# Mutating a minibinder against a ribonuclease P protein

The target, the ribonuclease P protein component of a Flavobacteriaceae bacterium: MTHGLPKDERLKGRHWFGVLFQQGQSIKRFPLKLVHTPVTDTPHNLFGVSVPKRNVPKAVNRNRIKRQIREAYRLNKSLAGTQEFGALFFIYQGRESLPYARIEQAVKDLLMRYAQTKKVVDEA

The starting binder, 74 residues long: MSKEEIKERLLDLFDFELDQQDSPEGYEYVFAVFAAELERLAESGEISEEDAERVRRAMREDVELYLRELEEDE

Folding the sequences together gives this model.
Amino acid sequence: MTHGLPKDERLKGRHWFGVLFQQGQSIKRFPLKLVHTPVTDTPHNLFGVSVPKRNVPKAVNRNRIKRQIREAYRLNKSLAGTQEFGALFFIYQGRESLPYARIEQAVKDLLMRYAQTKKVVDEA
Amino acid sequence: MSKEEIKERLLDLFDFELDQQDSPEGYEYVFAVFAAELERLAESGEISEEDAERVRRAMREDVELYLRELEEDE
């Protein structure tokens, strides 16, 4: 099982309005927020990460946090499930760096909760 | 979505796109694209004109942060 994060699995381009803004749902587990929406035109999930400059002013800290989130996602992305793919946009909500274990636990929790939201059956 | 969720989401997406740019021209391009979408959302009633102005101001402030960092890296 590969744990890579290939370029075609990365959220980029203009997905921000057509996919995430209009239909995105968010779930939170400090220090992360996950905004997600279904995708239908890719055979895999799309991953994006933001560490807002307004929250974390120093670039070295932002880059470290981005690497932590990407690594945690790369190693745990199967928790999102293997069907009904989505665009998964992680946003760091903390103001300072945190230990990797904290980041990884939040990613795992959000991915498991995301997978759970896909199993909810519409009840008319 | 709540008004606060709309604002947060737009700013999060805006910051994500700015982070992929490396020039003042790139920052202004992204701002123009998001400002046009923000105006469209206000015209459609999906957000109020007051909220649109608040987000536009926050977006401009975010661009200023990126410009300052670019200058400091010089």

The site combines a hydrophobic patch (target Phe17, Leu20, Phe21, Phe89 and Ile91) with basic residues (target Arg14, Lys33, Lys53, Arg54, Arg62 and Lys66). The binder's first helix spans the site, its second lies by the target's Phe17 and Phe21, and its third faces the loop holding the target's Lys53 and Arg54.

Nothing here was made or tested, so all structures and binding effects are predictions. Each variant is compared with the parent sequence, the best design so far. Residues belong to the binder unless marked as the target's.

Variant 1. Glu8 to Lys replaces a salt bridge partner of target Lys33, and Glu17 to Val alters a residue grazing target Gly13. Phe34 to Leu and Leu41 to Gln change side chains resting on target Phe17 and Phe21, respectively. The set is predicted to impair binding. Val17 reaches target Phe17, and positions 34 and 41 keep their partners, but the salt bridge is gone. A lysine probably suits this basic neighborhood poorly.

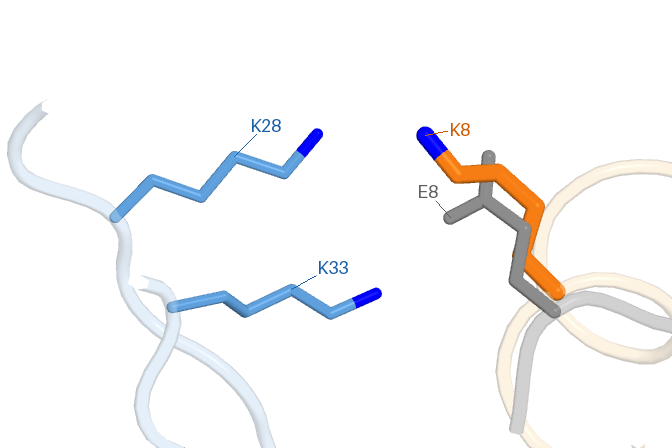
Glu8 to Lys near target Lys28 and Lys33, with the old side chain gray, the new one orange and target residues blue. Each close-up shows one of several predicted models, with close polar atoms joined by dashes; the discussion ignores those that don't recur across predictions.

Variant 2. Asp12, paired with target Lys33 and Arg54, becomes Glu, as does Asp19, paired with target Lys66. Leu11, skimming target Arg54, becomes Val, and Phe34, on target Phe17, becomes Leu. The modelled interaction gets weaker. Glu12 keeps the bridge to target Lys33 but loses target Arg54 and Phe89, while Glu19 only brushes target Lys66. Preserving a charge does not guarantee preserving its pairing.

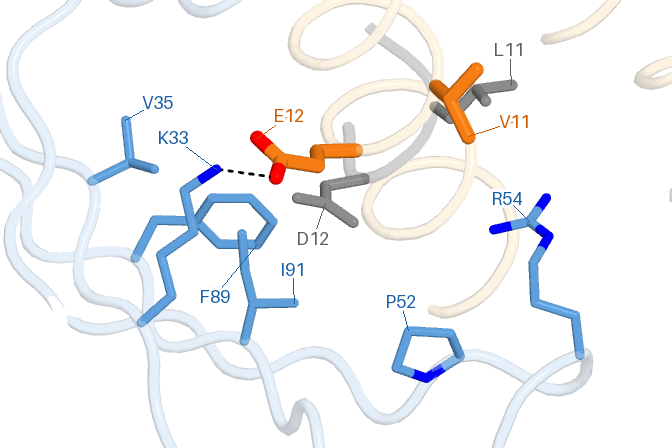
Asp12 to Glu and Leu11 to Val, with target Lys33, Arg54, Phe89 and Ile91.

Variant 3. Phe16, lying against target Gly48, Val49 and Phe89, changes to Trp. With it come Leu11 to Glu near target Arg54, Asp15 to Glu at target Pro52, and Leu41 to Ile at target Phe21. This variant ranks lower. Glu15 gains a hydrogen bond to the backbone of target Lys53, but Trp16 trades the target's Gly48 and Val49 for its Leu11 and Trp16. The larger ring may not fit against the strand.

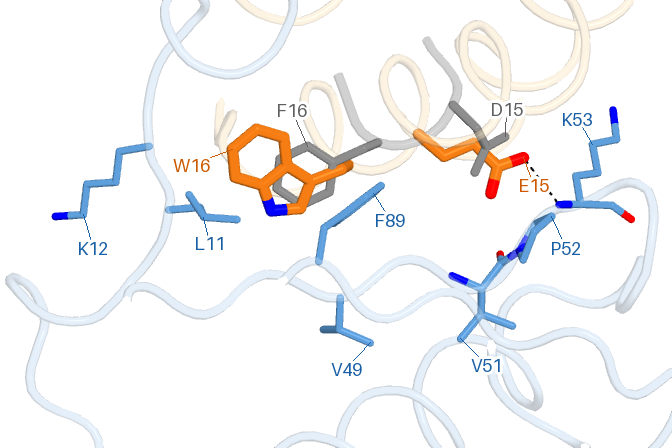
Phe16 to Trp and Asp15 to Glu, with target Leu11, Val49, Pro52, Lys53 and Phe89.

Variant 4. Asp12, bridging target Lys33 and Arg54, again becomes Glu. Val33, grazing target Arg14, becomes Glu; Glu37, against target Phe17, becomes Phe; and Ala58, with no steady contact, becomes Arg. The combination is predicted to improve binding and becomes the parent sequence. Phe37 touches both target Phe17 and Phe21, and replacing a charge with a ring beside these aromatics is a plausible source of the gain. Glu12 retains target Lys33. Arg58 sits near the like charge of target Arg54, which gains a salt bridge from Glu61.

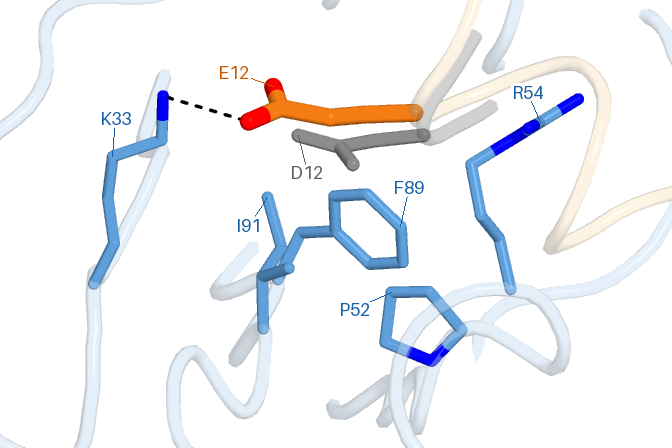
Asp12 to Glu, with target Lys33, Arg54, Phe89 and Ile91.

Variant 5. Glu12 to Arg reverses the charge facing target Lys33, and Glu17 to Arg does so near target Gly13. Leu65 to Phe enlarges a neighbor of target Lys53, while Glu69 to Asp shortens the acid bridging target Lys53 and Arg62. Predicted binding is far weaker, and the binder cannot be placed reliably. Repulsion between the new arginines and the basic site is a reasonable guess.

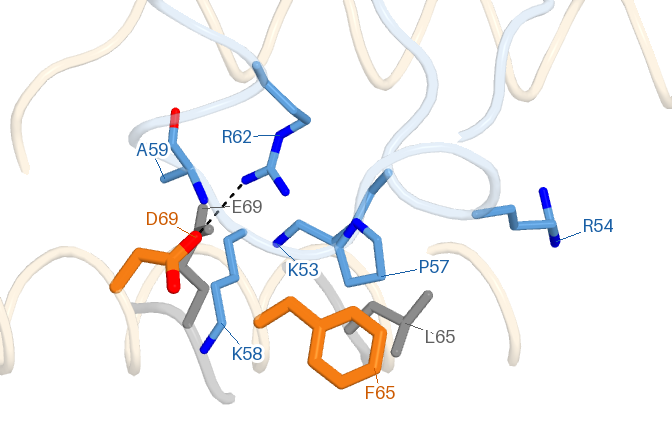
Glu69 to Asp and Leu65 to Phe, with target Lys53, Ala59 and Arg62.

Variant 6. Met1 and Leu10, both touching target Phe21, become Trp and Phe. Leu65, on target Lys53, becomes Gln, and Glu69, paired with target Lys53 and Arg62, becomes Asp. These mutations are predicted to be very harmful. The binder's position is too uncertain to reveal the cause, though both ends of the interface have been altered.

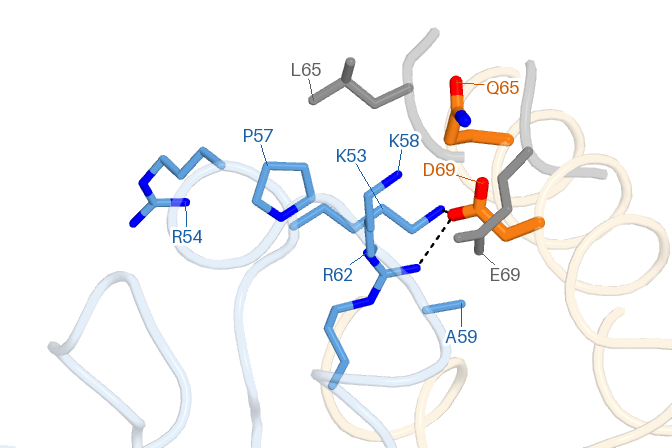
Glu69 to Asp and Leu65 to Gln, with target Lys53, Ala59 and Arg62.

Variant 7. Arg9, which hydrogen bonds to the backbone of target Leu20, Phe21 and Gly24, changes to Gln. The other mutations are Leu10 to Ile at target Phe21, Tyr29 to Glu with no steady partner, and Glu69 to Asp at target Lys53 and Arg62. The variant ranks lower. Asp69 keeps its salt bridges, but Gln9 touches only target Val35, and Glu8 loses target Lys33. Glutamine probably lacks the reach for arginine's backbone bonds.

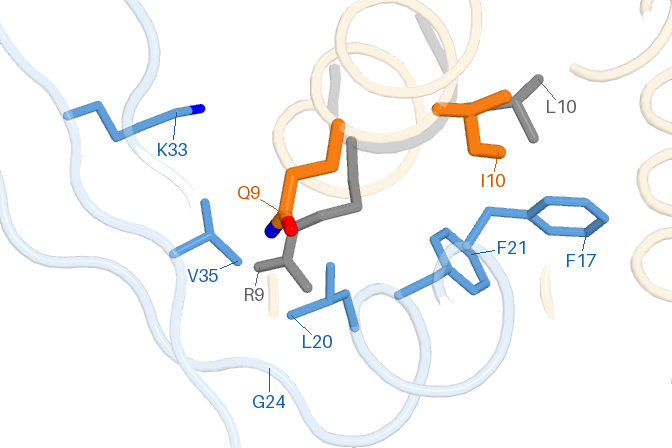
Arg9 to Gln and Leu10 to Ile, with target Leu20, Phe21, Gly24 and Val35.

Variant 8. Glu12, paired with target Lys33, becomes His. On the target's Phe17 and Phe21 patch, Ile6 becomes Leu, Phe34 becomes Asn and Phe37 becomes Tyr. The modelled interaction weakens. His12 forms no salt bridge, and neither Asn34 nor Tyr37 holds target Phe17. Both the lost charge pair and the exposed aromatic surface may contribute.

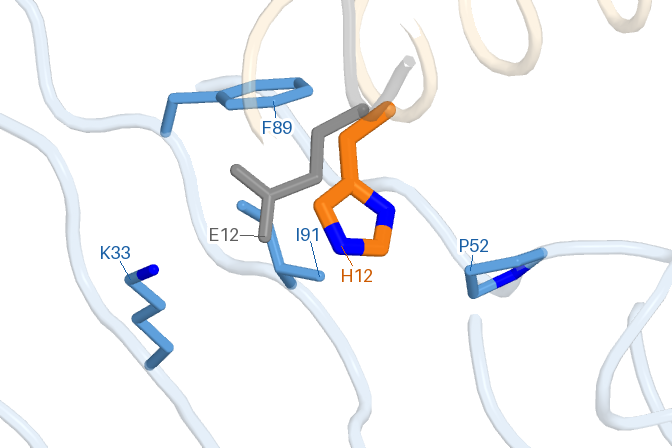
Glu12 to His, with target Lys33, Phe89 and Ile91.

Variant 9. Arg58 to Ala and Asp62 to Gln replace a neighbor and a salt bridge partner of target Arg54. Leu65, on target Lys53, becomes Trp, and Val30, without a steady contact, becomes Tyr. The changes are predicted to impair binding. The binder shifts, with Tyr30 meeting target Trp16 and Trp65 meeting target Ala59. These gains apparently fail to offset the loosened hold on target Lys53 and Arg54.

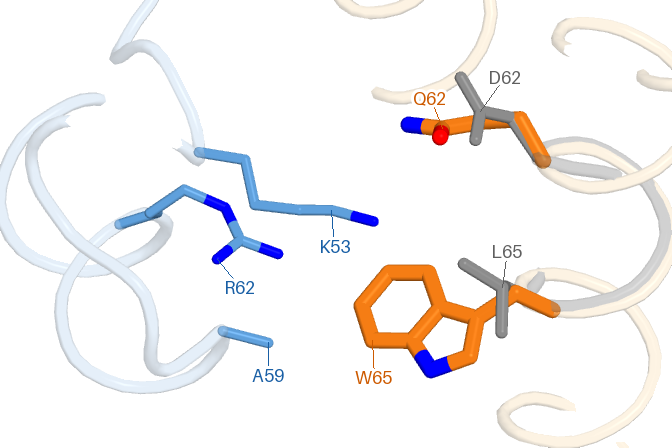
Leu65 to Trp and Asp62 to Gln near target Lys53, Ala59 and Arg62, with the old binder laid onto the new pose.

Variant 10. Met1, on target Phe21, changes to Asp; Val30, with no steady partner, to Asn; and Phe37, across target Phe17 and Phe21, to Ile. This variant ranks far lower. The binder moves, and Ile37 touches target Trp16 and Phe17 instead. Positions 1 and 37 both release target Phe21, and Glu12 loses its salt bridge, suggesting that cover on that ring helps hold the binder in place.

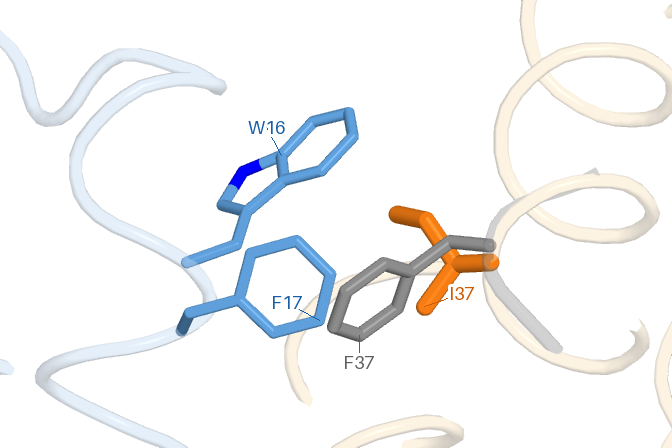
Phe37 to Ile near target Trp16 and Phe17, with the old binder laid onto the new pose.

Variant 11. Glu61, paired with target Arg54, and Glu69, paired with target Lys53 and Arg62, both become Met. Glu17, near target Gly13, becomes Arg, and Phe34, on target Phe17, becomes Ser. The modelled interaction gets much weaker, and no dependable arrangement emerges. Stripping acids and an aromatic ring probably undermines both charge pairing and hydrophobic contact.

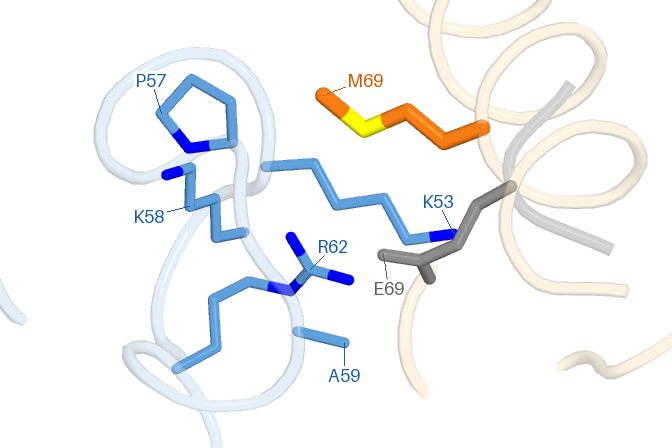
Glu69 to Met, with target Lys53, Ala59 and Arg62.

Variant 12. Asp15, touching target Pro52 and the backbone of target Lys53, becomes Glu. Phe37, on target Phe17 and Phe21, becomes Gln, and Arg58, beside target Arg54, becomes Ile. The set is predicted to be harmful. Glu15 preserves its contacts, but Gln37 only skims target Phe21, and Glu61 loses target Arg54. The missing ring is a likely cause, while removing the like charge at 58 brings no evident rescue.

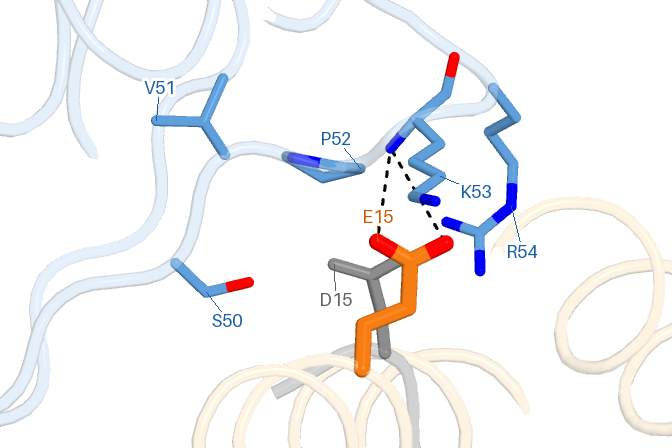
Asp15 to Glu, with target Pro52, Lys53 and Arg54.

Variant 13. Glu17, grazing target Gly13, changes to Val. Gln20 to Glu and Asp22 to Lys alter residues with no steady contact. The trio is predicted to improve binding greatly and is carried into the parent sequence. Val17 nestles against target Gly13 and Arg14, Glu20 hydrogen bonds to their backbone, and Phe16 extends its contacts; Lys22 has no steady partner. An acid suits the free backbone NH groups at the start of a helix, which may explain the gain. Val17 also appeared in variant 1, so it is no guarantee of improvement.

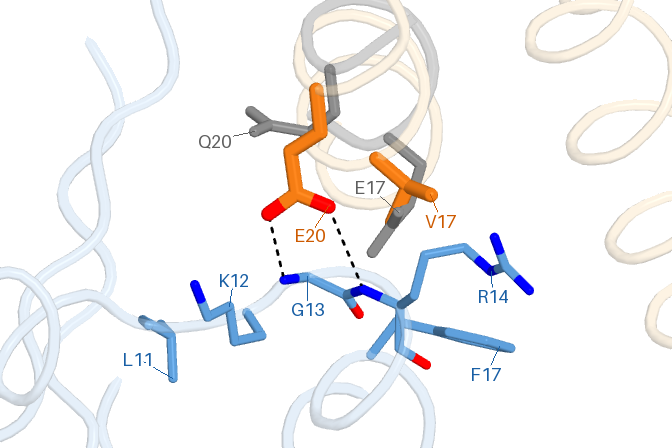
Glu17 to Val and Gln20 to Glu, with target Gly13, Arg14 and Phe17.

Variant 14. Leu13, amid target Phe17, Leu20, Phe21 and Phe89, becomes Gln. Phe34, on target Phe17, becomes Ile, and Glu46, without a steady partner, becomes Asp. Predicted binding weakens. Gln13 hydrogen bonds to the backbone of target Phe17 and Phe21 but loses target Phe89. Those bonds probably do not repay the cost of burying an amide among hydrophobic residues.

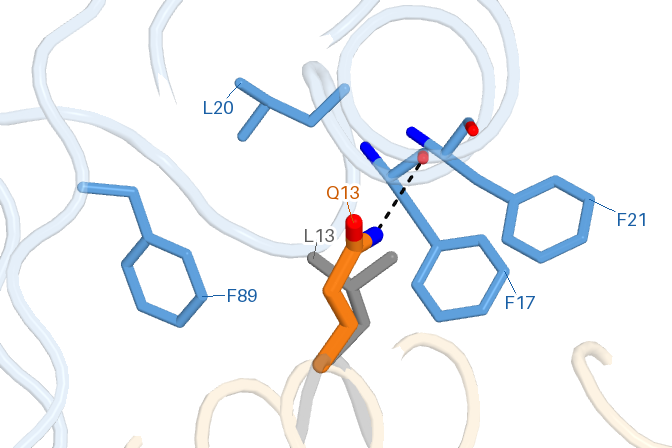
Leu13 to Gln, with target Phe17, Leu20, Phe21 and Phe89.

Variant 15. Arg9, bonded to the backbone of target Leu20, changes to Leu, and Leu11, skimming target Arg54, to Asn. Val17, on target Gly13 and Arg14, changes to Trp, and Leu41, on target Phe21, to Tyr. The variant ranks lower. Leu9 reaches target Phe89 but cannot make the hydrogen bond. Trp17 loses target Arg14, as does Glu20, so the bulky ring may disturb that corner.

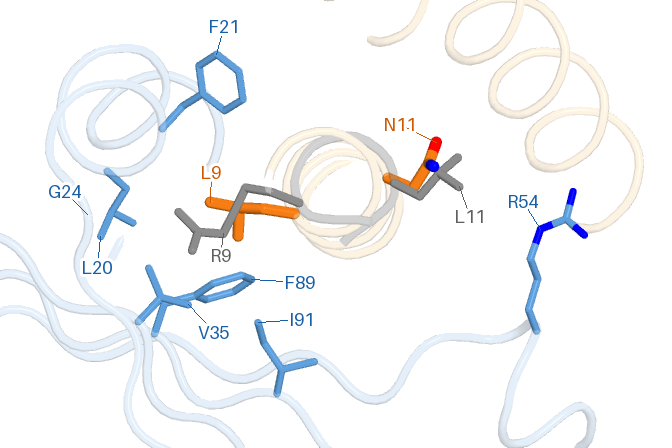
Arg9 to Leu and Leu11 to Asn, with target Leu20, Phe21, Val35, Arg54 and Phe89.

Variant 16. Asp15, touching target Pro52 and hydrogen bonded to target Ser50 and Lys53, becomes Leu. Asp19, paired with target Lys66, becomes Gln; Gln21, grazing target Arg14, becomes Glu; and Phe37, on target Phe17 and Phe21, becomes His. The mutations are predicted to impair binding severely. Leu15 keeps only target Pro52, Gln19 exchanges its salt bridge for hydrogen bonds, and His37 releases target Phe21. Glu21 pairs with target Arg14, but Glu20 loses its backbone bonds. The losses probably add up.

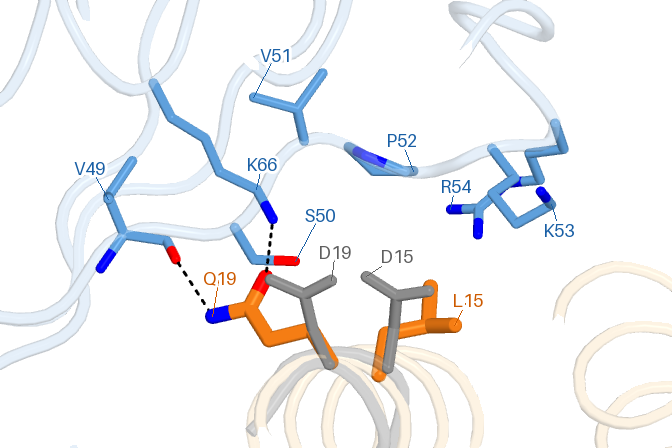
Asp15 to Leu and Asp19 to Gln, with target Ser50, Pro52, Lys53 and Lys66.

Variant 17. Asp15, contacting target Ser50, Pro52 and Lys53, changes to Ile, and Asp19, paired with target Lys66, to Glu. Ile6, on target Phe21, changes to Thr, and Leu65, on target Lys53, to Met. The modelled interaction gets stronger, and these mutations are kept. Ile15 touches only target Pro52, as Leu15 did, so the polar bonds here seem dispensable. Glu19 holds target Lys66 and adds a hydrogen bond to target Ser50, unlike in variant 2, so its fit appears to depend on context. Thr6 stays on target Phe21, Met65 extends to target Arg54, and Tyr66 bonds to the backbone of target Lys53. No single mutation can be credited.

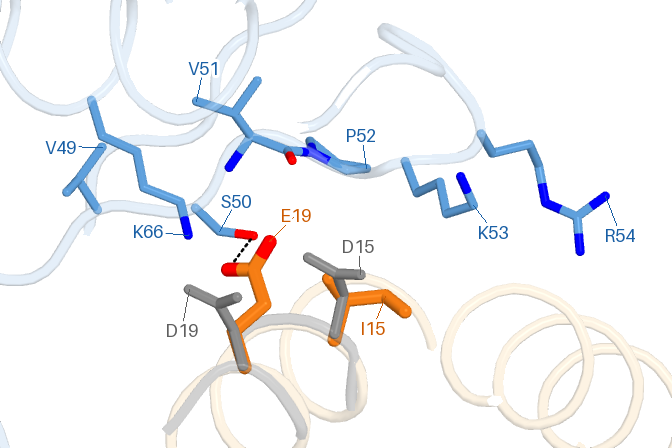
Asp15 to Ile and Asp19 to Glu, with target Ser50, Pro52, Lys53 and Lys66.

The best design combines the mutations of variants 4, 13 and 17. It has a confidently modelled interface and is predicted to bind far better than the starting binder.

Its sequence is: MSKEETKERLLELFIFVLEEQKSPEGYEYVFAEFAAFLERLAESGEISEEDAERVRRRMREDVEMYLRELEEDE

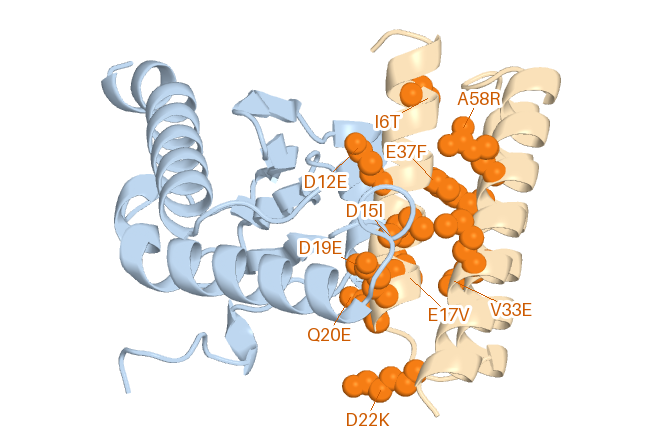
The final complex, with the target pale blue, the binder pale orange and the side chains that differ from the start as orange spheres.

Because mutations came in groups, preferences at single positions are inferences. The predictions favor a hydrophobic center, with Leu13 and Phe16 against the target's Phe89 and its surroundings, and Leu10, Phe34, Phe37 and Leu41 covering the target's Phe17 and Phe21. They also favor bonds to the target's backbone, from Arg9 at its Leu20 and Gly24 and from Glu20 at its Gly13 and Arg14, with a compact Val17 alongside.

Around this center, the predictions favor acids: positions 8 and 12 for target Lys33, 19 for target Lys66, 33 for target Arg14, 61 and 62 for target Arg54, and 69 for target Lys53 and Arg62. Ile15 and Met65 supply nonpolar contact with the target loop from Pro52 to Arg54. The predictions argue against positive charge at 8, 12 or 17, tryptophan at 16, 17 or 65, a polar residue at 13, and replacing Arg9, Phe34 or Phe37.